A nanobody against an Acinetobacter baumannii 3'-5' exonuclease

Target, the Acinetobacter baumannii 3'-5' exonuclease or one domain of it: YEYDIPFAKRYLIDKGLIPAEGDEELTMLAFAIATLYHEGEEFGTGPILMISYADGSEARVITWKKIDLPYVDVVSTEKEMIKRFLRVVREKDPDVLITYNGDNFDFAYLKKRSEELGIKFTLGRDGSEPKIQRMGDRFAVEVKGRIHFDLY

Starting nanobody, numbered sequentially along the chain: QVQLVESGGGLVQAGGSLRLSCAASGFTFDYDAMHWYRQAPGKEREWVAAISPGRGRGHYADSVKGRFTISRDNAKNTVYLQMNSLKPEDTAVYYCNVKDLGDSEDDEDYWGQGTQVTVSS

Predicted starting complex, target first:
């Protein structure tokens, strides 16, 4: 599962959200979740099957399903999958989190599943959970100390 | 077993400086972000600073930016908080923290015992 990190960086520069030139390199991490959720079902009741992520140097999948592929990290449970994802984010310390429709789906689903599993879903650099706010007919997600860039 | 031990707190006059240390053991220190929190009497514990793994980039709460500097010495498994231009508002117990490492059934963060910092006006 591949994310276009150079496109995301170019887009942010063109919109004036990050500088076009600087003496620092912004680190980026794209991620997505896979679920069996369909509209009309109770949100967040089914498990997350996989979490994929990419940072330009690697692209990997975390899952609790038995899949024997070189880019897949198999863990024992959904809880362990979410905890592994949190560790990946902490270790990589991205300045920018990139999603596709994460404002309306991925973060809310992850938060809901984390609540059901007893996990503190702390993605902020200050140890906070993502803030999900209604903005008319859409949502916006803030992760403290990072930029959330939704490609949707 | 994970242990975090803070030291370096004390009484200092406003405008003064202190350097806090946190000695860590029982985990692979180089691979984890480390945090400082503080708690003033009658207030909720608040985040102060974090340092990313490895060589480490510092991140700071707005209230301490430009005055506090977090650093790490991976050879000594130690995190530091250099606190300059201290204000009475910085008076608190300061705690070192590392987030849940995924090896405990309880899924709890690890905390030190805290070290008291008191800034007199």

Every structure and binding effect described here came from computation, not experiment.

The first variant changed the binder's serine 52, in CDR2, to aspartate. The starting design had no reliable pose, so the serine's contacts were unknown. With aspartate, predicted affinity fell. This variant could not be placed reliably either, leaving the loss unexplained.

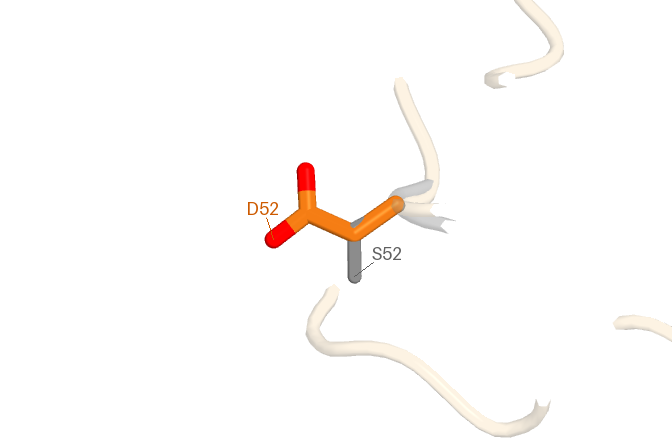
Serine 52 to aspartate, with the old binder overlaid on the new pose and no target residue near enough to draw; close-ups show old side chains gray, new ones orange and target residues blue. Only one of the repeated predictions is pictured each time, with dashes for its possible hydrogen bonds; the text counts only contacts that most of the models share.

Tyrosine 31 in CDR1, whose contacts were also unknown, was changed to isoleucine. This produced a large gain in predicted binding, and the variant became the incumbent. A credible pose emerged, with Ile31 grazing the target's Arg87 and Glu91. Such light contact suggested that removing the bulky ring mattered more than anything isoleucine added.

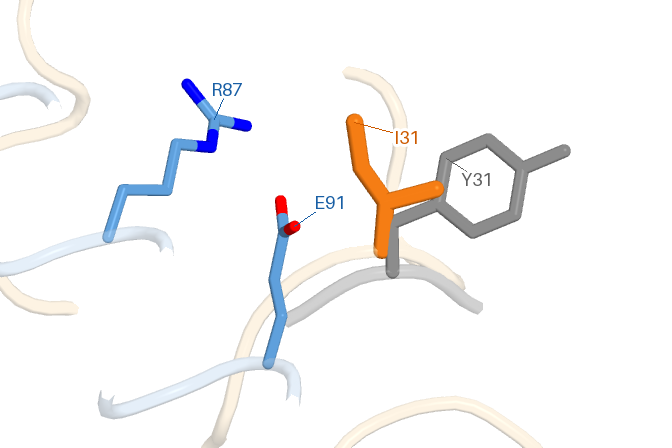
Tyrosine 31 to isoleucine, with target Arg87 and Glu91.

Arginine 57 in CDR2 was changed to lysine. The arginine formed salt bridges with the target's Asp93 and Asp95 and hydrogen bonds to Thr27 and the Asp93 backbone, despite the like charge of target Arg125 nearby. The substitution reduced predicted affinity, and the pose became uncertain. Lysine kept the charge but probably could not bridge several partners as arginine's broad guanidinium group did.

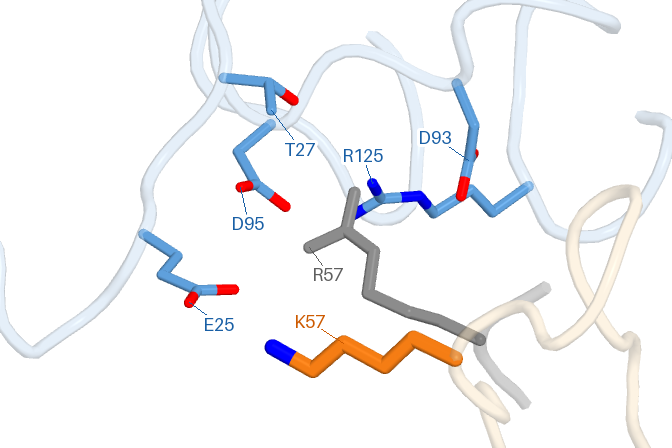
Arginine 57 to lysine, with target Glu25, Thr27, Asp93, Asp95 and Arg125.

Alanine 50 in CDR2, which brushed the target's Arg125, was changed to isoleucine. The incumbent remained by far the better predicted binder. The variant had no dependable pose, perhaps because a larger, branched side chain crowded a tight space.

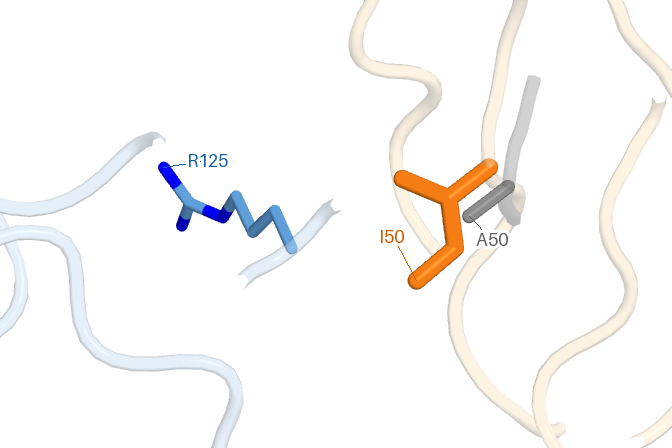
Alanine 50 to isoleucine, with target Arg125.

Histidine 59 in CDR2 was changed to serine. Its ring lay against the target's Asp93 and Arg125 and hydrogen-bonded to both. In the modelled complex, the variant bound far less favorably and had no settled pose. Serine was presumably too short to reach both partners or replace the ring's packing.

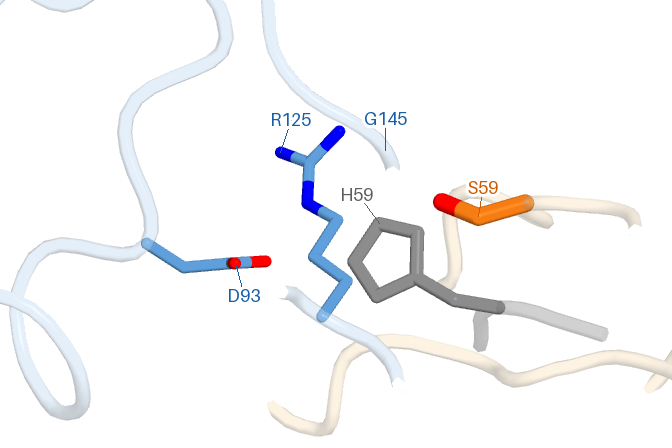
Histidine 59 to serine, with target Asp93, Arg125 and Gly145.

Aspartate 103 in CDR3, which had no lasting target contact, was changed to leucine. The computed interface bound about as well, and the incumbent stayed. Leucine found no partner either. Elsewhere, the binder's His35 gained packing on target Asp126, while its Lys99 lost packing on target Arg90 and its Asp100 lost a salt bridge to target Lys83, shifts that may have offset one another.

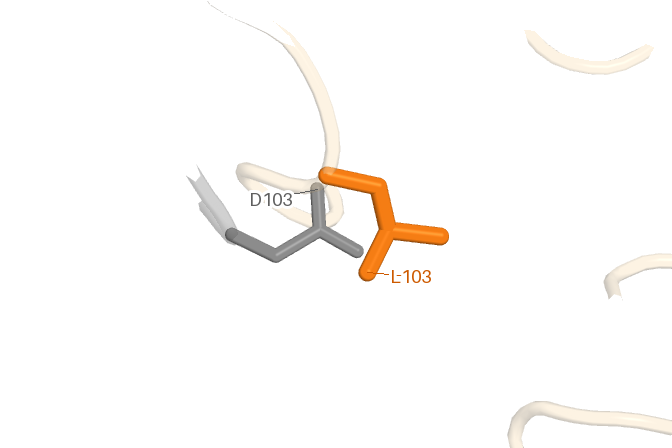
Aspartate 103 to leucine, with the old binder overlaid on the new pose and no target residue near enough to draw.

Proline 53 in CDR2, which rested against the target's Arg90 and Glu91, was changed to alanine. Predicted affinity held roughly steady, and proline was retained. Alanine kept only the Glu91 contact, suggesting that a small side chain sufficed.

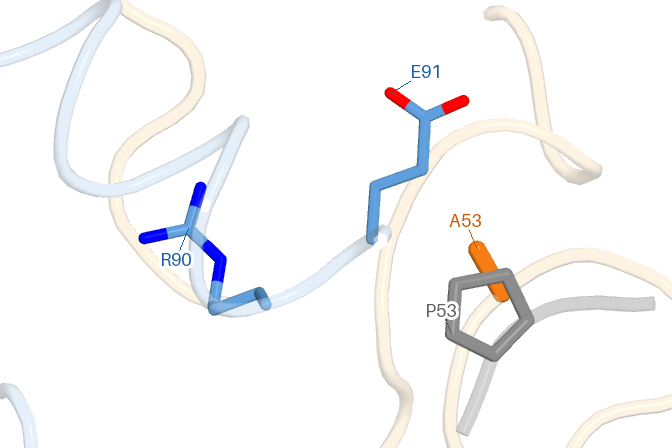
Proline 53 to alanine, with target Arg90 and Glu91.

The same proline 53 was next changed to lysine. Introduced into the incumbent, lysine produced a large loss in predicted binding, and no trustworthy pose remained. A long, positive side chain may have been hard to accommodate beside the target's Arg90.

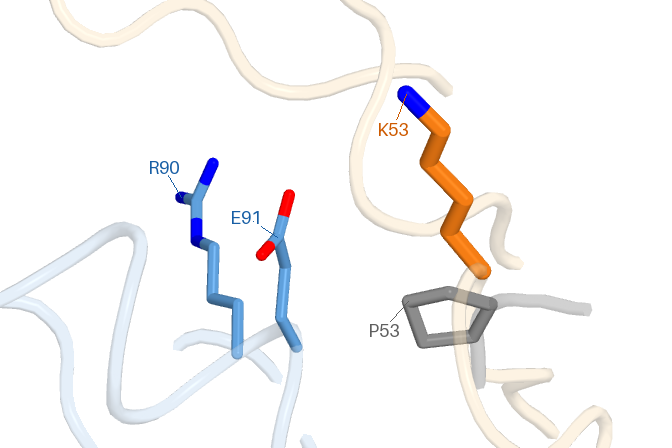
Proline 53 to lysine, with target Arg90 and Glu91.

One variant combined alanine 33 to glutamate in CDR1 with aspartate 106 to proline in CDR3. Ala33 had no consistent contact, and Asp106 only skimmed the target's Lys83. The pair enhanced predicted affinity and was carried forward. Glu33 packed against target Arg90, while Pro106 had no stable contact. The binder's Asp32 lost a salt bridge to target Arg87, and its Asp100 lost both a salt bridge to target Lys83 and a backbone hydrogen bond to target Arg90. An acid beside Arg90 or a stiffer loop could have helped, but neither substitution was tested alone.

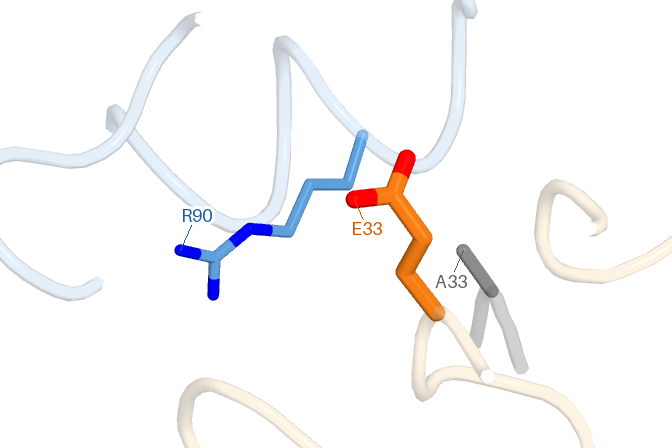
Alanine 33 to glutamate, with target Arg90.

Alanine 50, still lightly touching the target's Arg125, was changed to glycine. The variant roughly matched the incumbent as a predicted binder and was not adopted. The Arg125 contact disappeared, while the binder's Leu101 gained packing on target Leu86 and its Asp109 a salt bridge to target Lys120. Taken with the isoleucine result, this suggested that position 50 mainly needed to stay small.

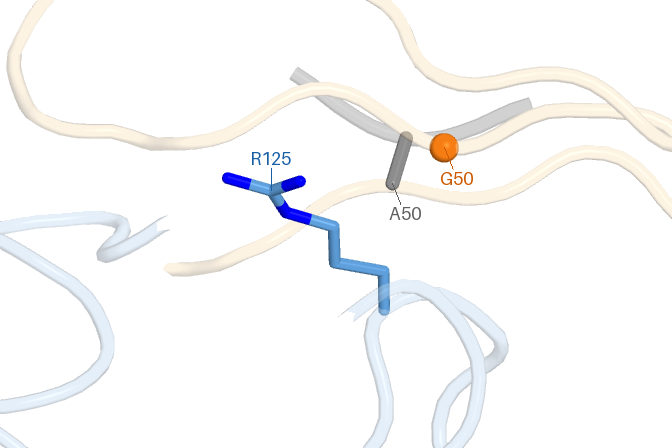
Alanine 50 to glycine, with target Arg125.

Leucine 101 in CDR3, in marginal contact with the target's Arg87, was changed to valine. In the model, this variant bound more favorably and became the incumbent. Valine made no persistent contact, but the binder's Asp100 regained its salt bridge to target Lys83. The shorter side chain may have let the loop sit better.

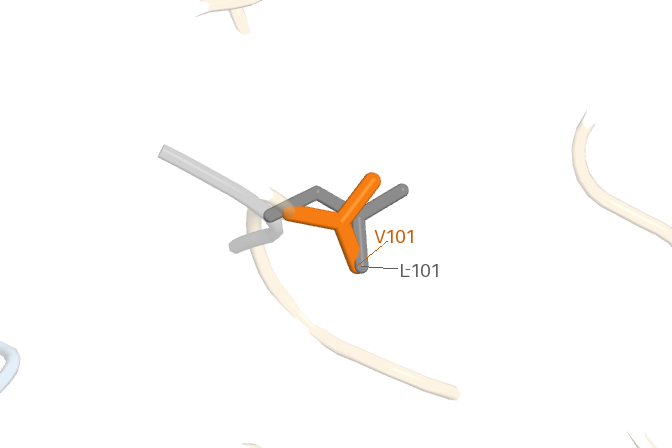
Leucine 101 to valine, with no target residue near enough to draw.

Three substitutions came together: aspartate 32 to asparagine in CDR1, and glycine 102 to aspartate and glutamate 105 to glycine in CDR3. Of the old residues, only Gly102 had a regular contact, a hydrogen bond from its backbone to the target's Lys83. The computed interface bound better, and all three were kept. Asn32 hydrogen-bonded to target Arg87, Asp102 preserved the backbone bond to Lys83, and Gly105 added another. These bonds plausibly helped, though no single substitution could be credited.

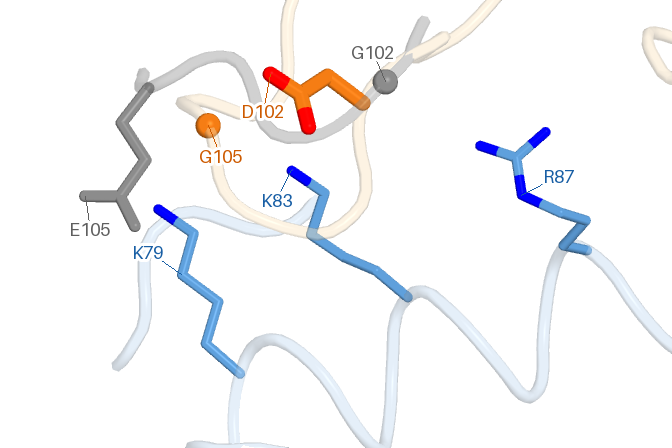
Glycine 102 to aspartate and glutamate 105 to glycine, with target Lys79, Lys83 and Arg87.

Aspartate 100 in CDR3 was changed to asparagine. The aspartate formed a salt bridge with the target's Lys83 and bonded through its backbone to target Arg87. Predicted affinity stayed about level, so the incumbent stood. Asparagine hydrogen-bonded to Lys83, packed against it and kept the Arg87 bond, while the backbone of the binder's Ile31 gained a bond to Arg87. A neutral side chain of similar shape apparently served as well.

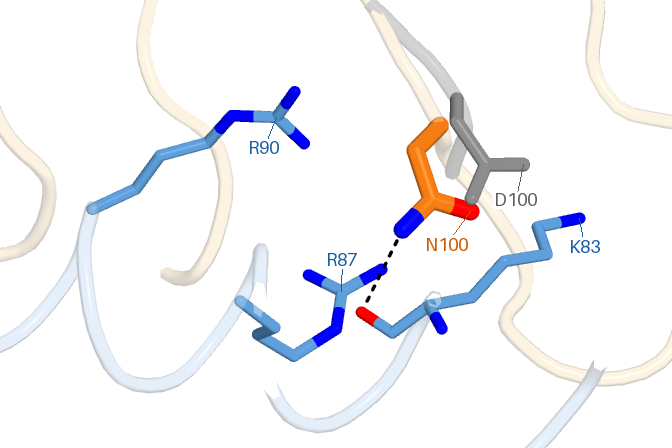
Aspartate 100 to asparagine, with target Lys83, Arg87 and Arg90.

Aspartate 100, with those same contacts, was then changed to threonine. This produced a loss in predicted binding. Threonine held no target contact, and the binder's Asn32 and Asp103 lost their hydrogen bond and salt bridge, respectively, to target Arg87. In exchange, its Val101 packed on Arg87 and its Lys99 backbone bonded to target Arg90. The short, branched threonine probably could not reach Lys83 as aspartate and asparagine did.

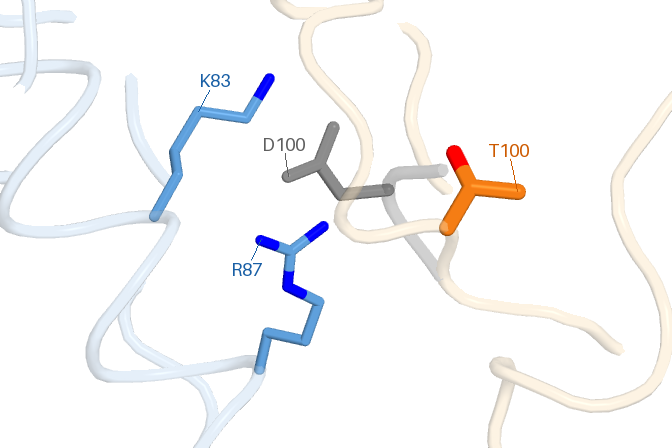
Aspartate 100 to threonine, with target Lys83 and Arg87.

Proline 53 to lysine was tried on the current incumbent, where proline still lay against the target's Arg90 and Glu91. The substitution greatly reduced predicted affinity. This time a pose was available, with lysine packing only on Glu91 and the backbones of the binder's Asp100 and Val101 gaining bonds to target Arg90 and Arg87, respectively. Alanine had shed the Arg90 contact harmlessly, so lysine's length or charge was the likelier cause.

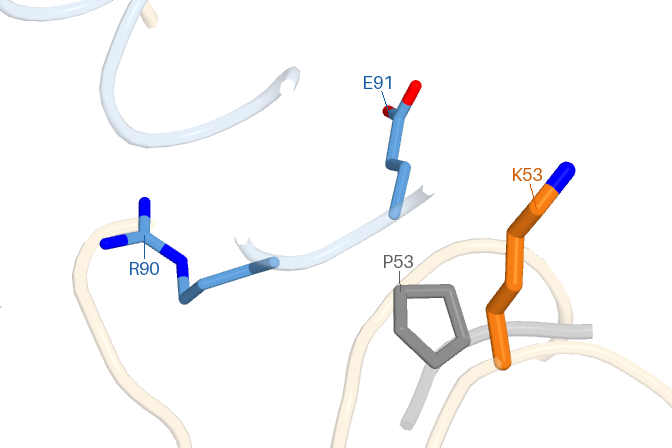
Proline 53 to lysine, with target Arg90 and Glu91.

Aspartate 107 in CDR3 was changed to leucine. The aspartate packed against the target's Ile119 and Lys120 and hydrogen-bonded to the Lys120 backbone. The incumbent remained the better predicted binder. Leucine kept only the Ile119 contact, although the binder's Val101 gained a backbone bond to target Arg87 and its Asp103 packed on target Arg84. Leucine's inability to accept the hydrogen bond probably explained the loss.

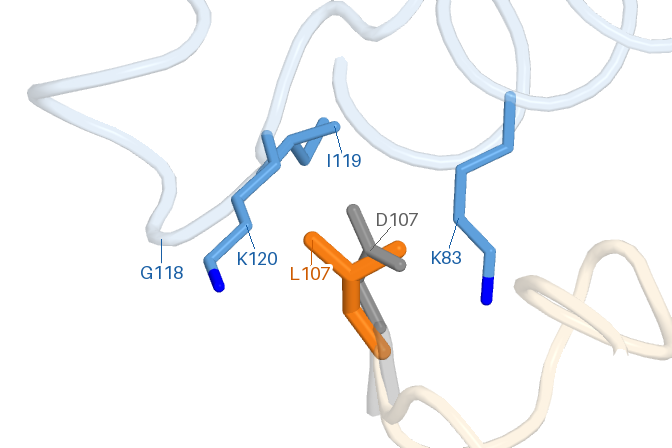
Aspartate 107 to leucine, with target Lys83, Gly118, Ile119 and Lys120.

The best design carried Ile31, Asn32, Glu33, Val101, Asp102, Gly105 and Pro106. It had a confidently modelled interface and was predicted to bind far better than the start.

Final sequence: QVQLVESGGGLVQAGGSLRLSCAASGFTFDINEMHWYRQAPGKEREWVAAISPGRGRGHYADSVKGRFTISRDNAKNTVYLQMNSLKPEDTAVYYCNVKDVDDSGPDEDYWGQGTQVTVSS

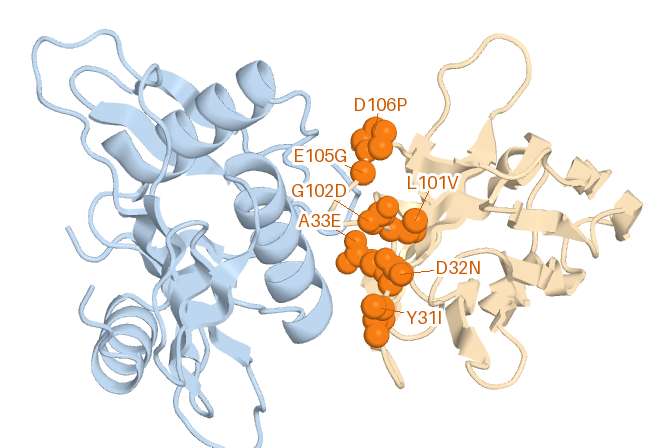
The final complex, with the target pale blue, the binder pale orange and side chains that differ from the start as orange spheres.

Overall, the predictions favored a polar binder surface along the target's basic helix. Target Lys83 took a salt bridge from binder position 100, where asparagine could replace aspartate, and backbone bonds from binder residues 102, 105 and 106. Target Arg84 and Arg87 paired with the binder's Asp103, a position that had tolerated leucine before those bridges formed. The binder's Asn32 also bonded to Arg87, and its Glu33 lay against target Arg90.

On the target's neighboring loops, the models favored binder Arg57 against Asp93 and Asp95, binder His59 between Asp93 and Arg125, and a hydrogen-bond acceptor such as binder Asp107 at the Lys120 backbone. The binder's Ser52 also bonded to target Asp93, and its framework Tyr37 and Trp47, never varied, met target Asp126. Within the binder, the predictions preferred compact side chains at 50 and 53, isoleucine over tyrosine at 31, and valine over leucine at 101. They argued against isoleucine at 50, lysine at 53 or 57, serine at 59, threonine at 100, leucine at 107 and, less certainly, aspartate at 52.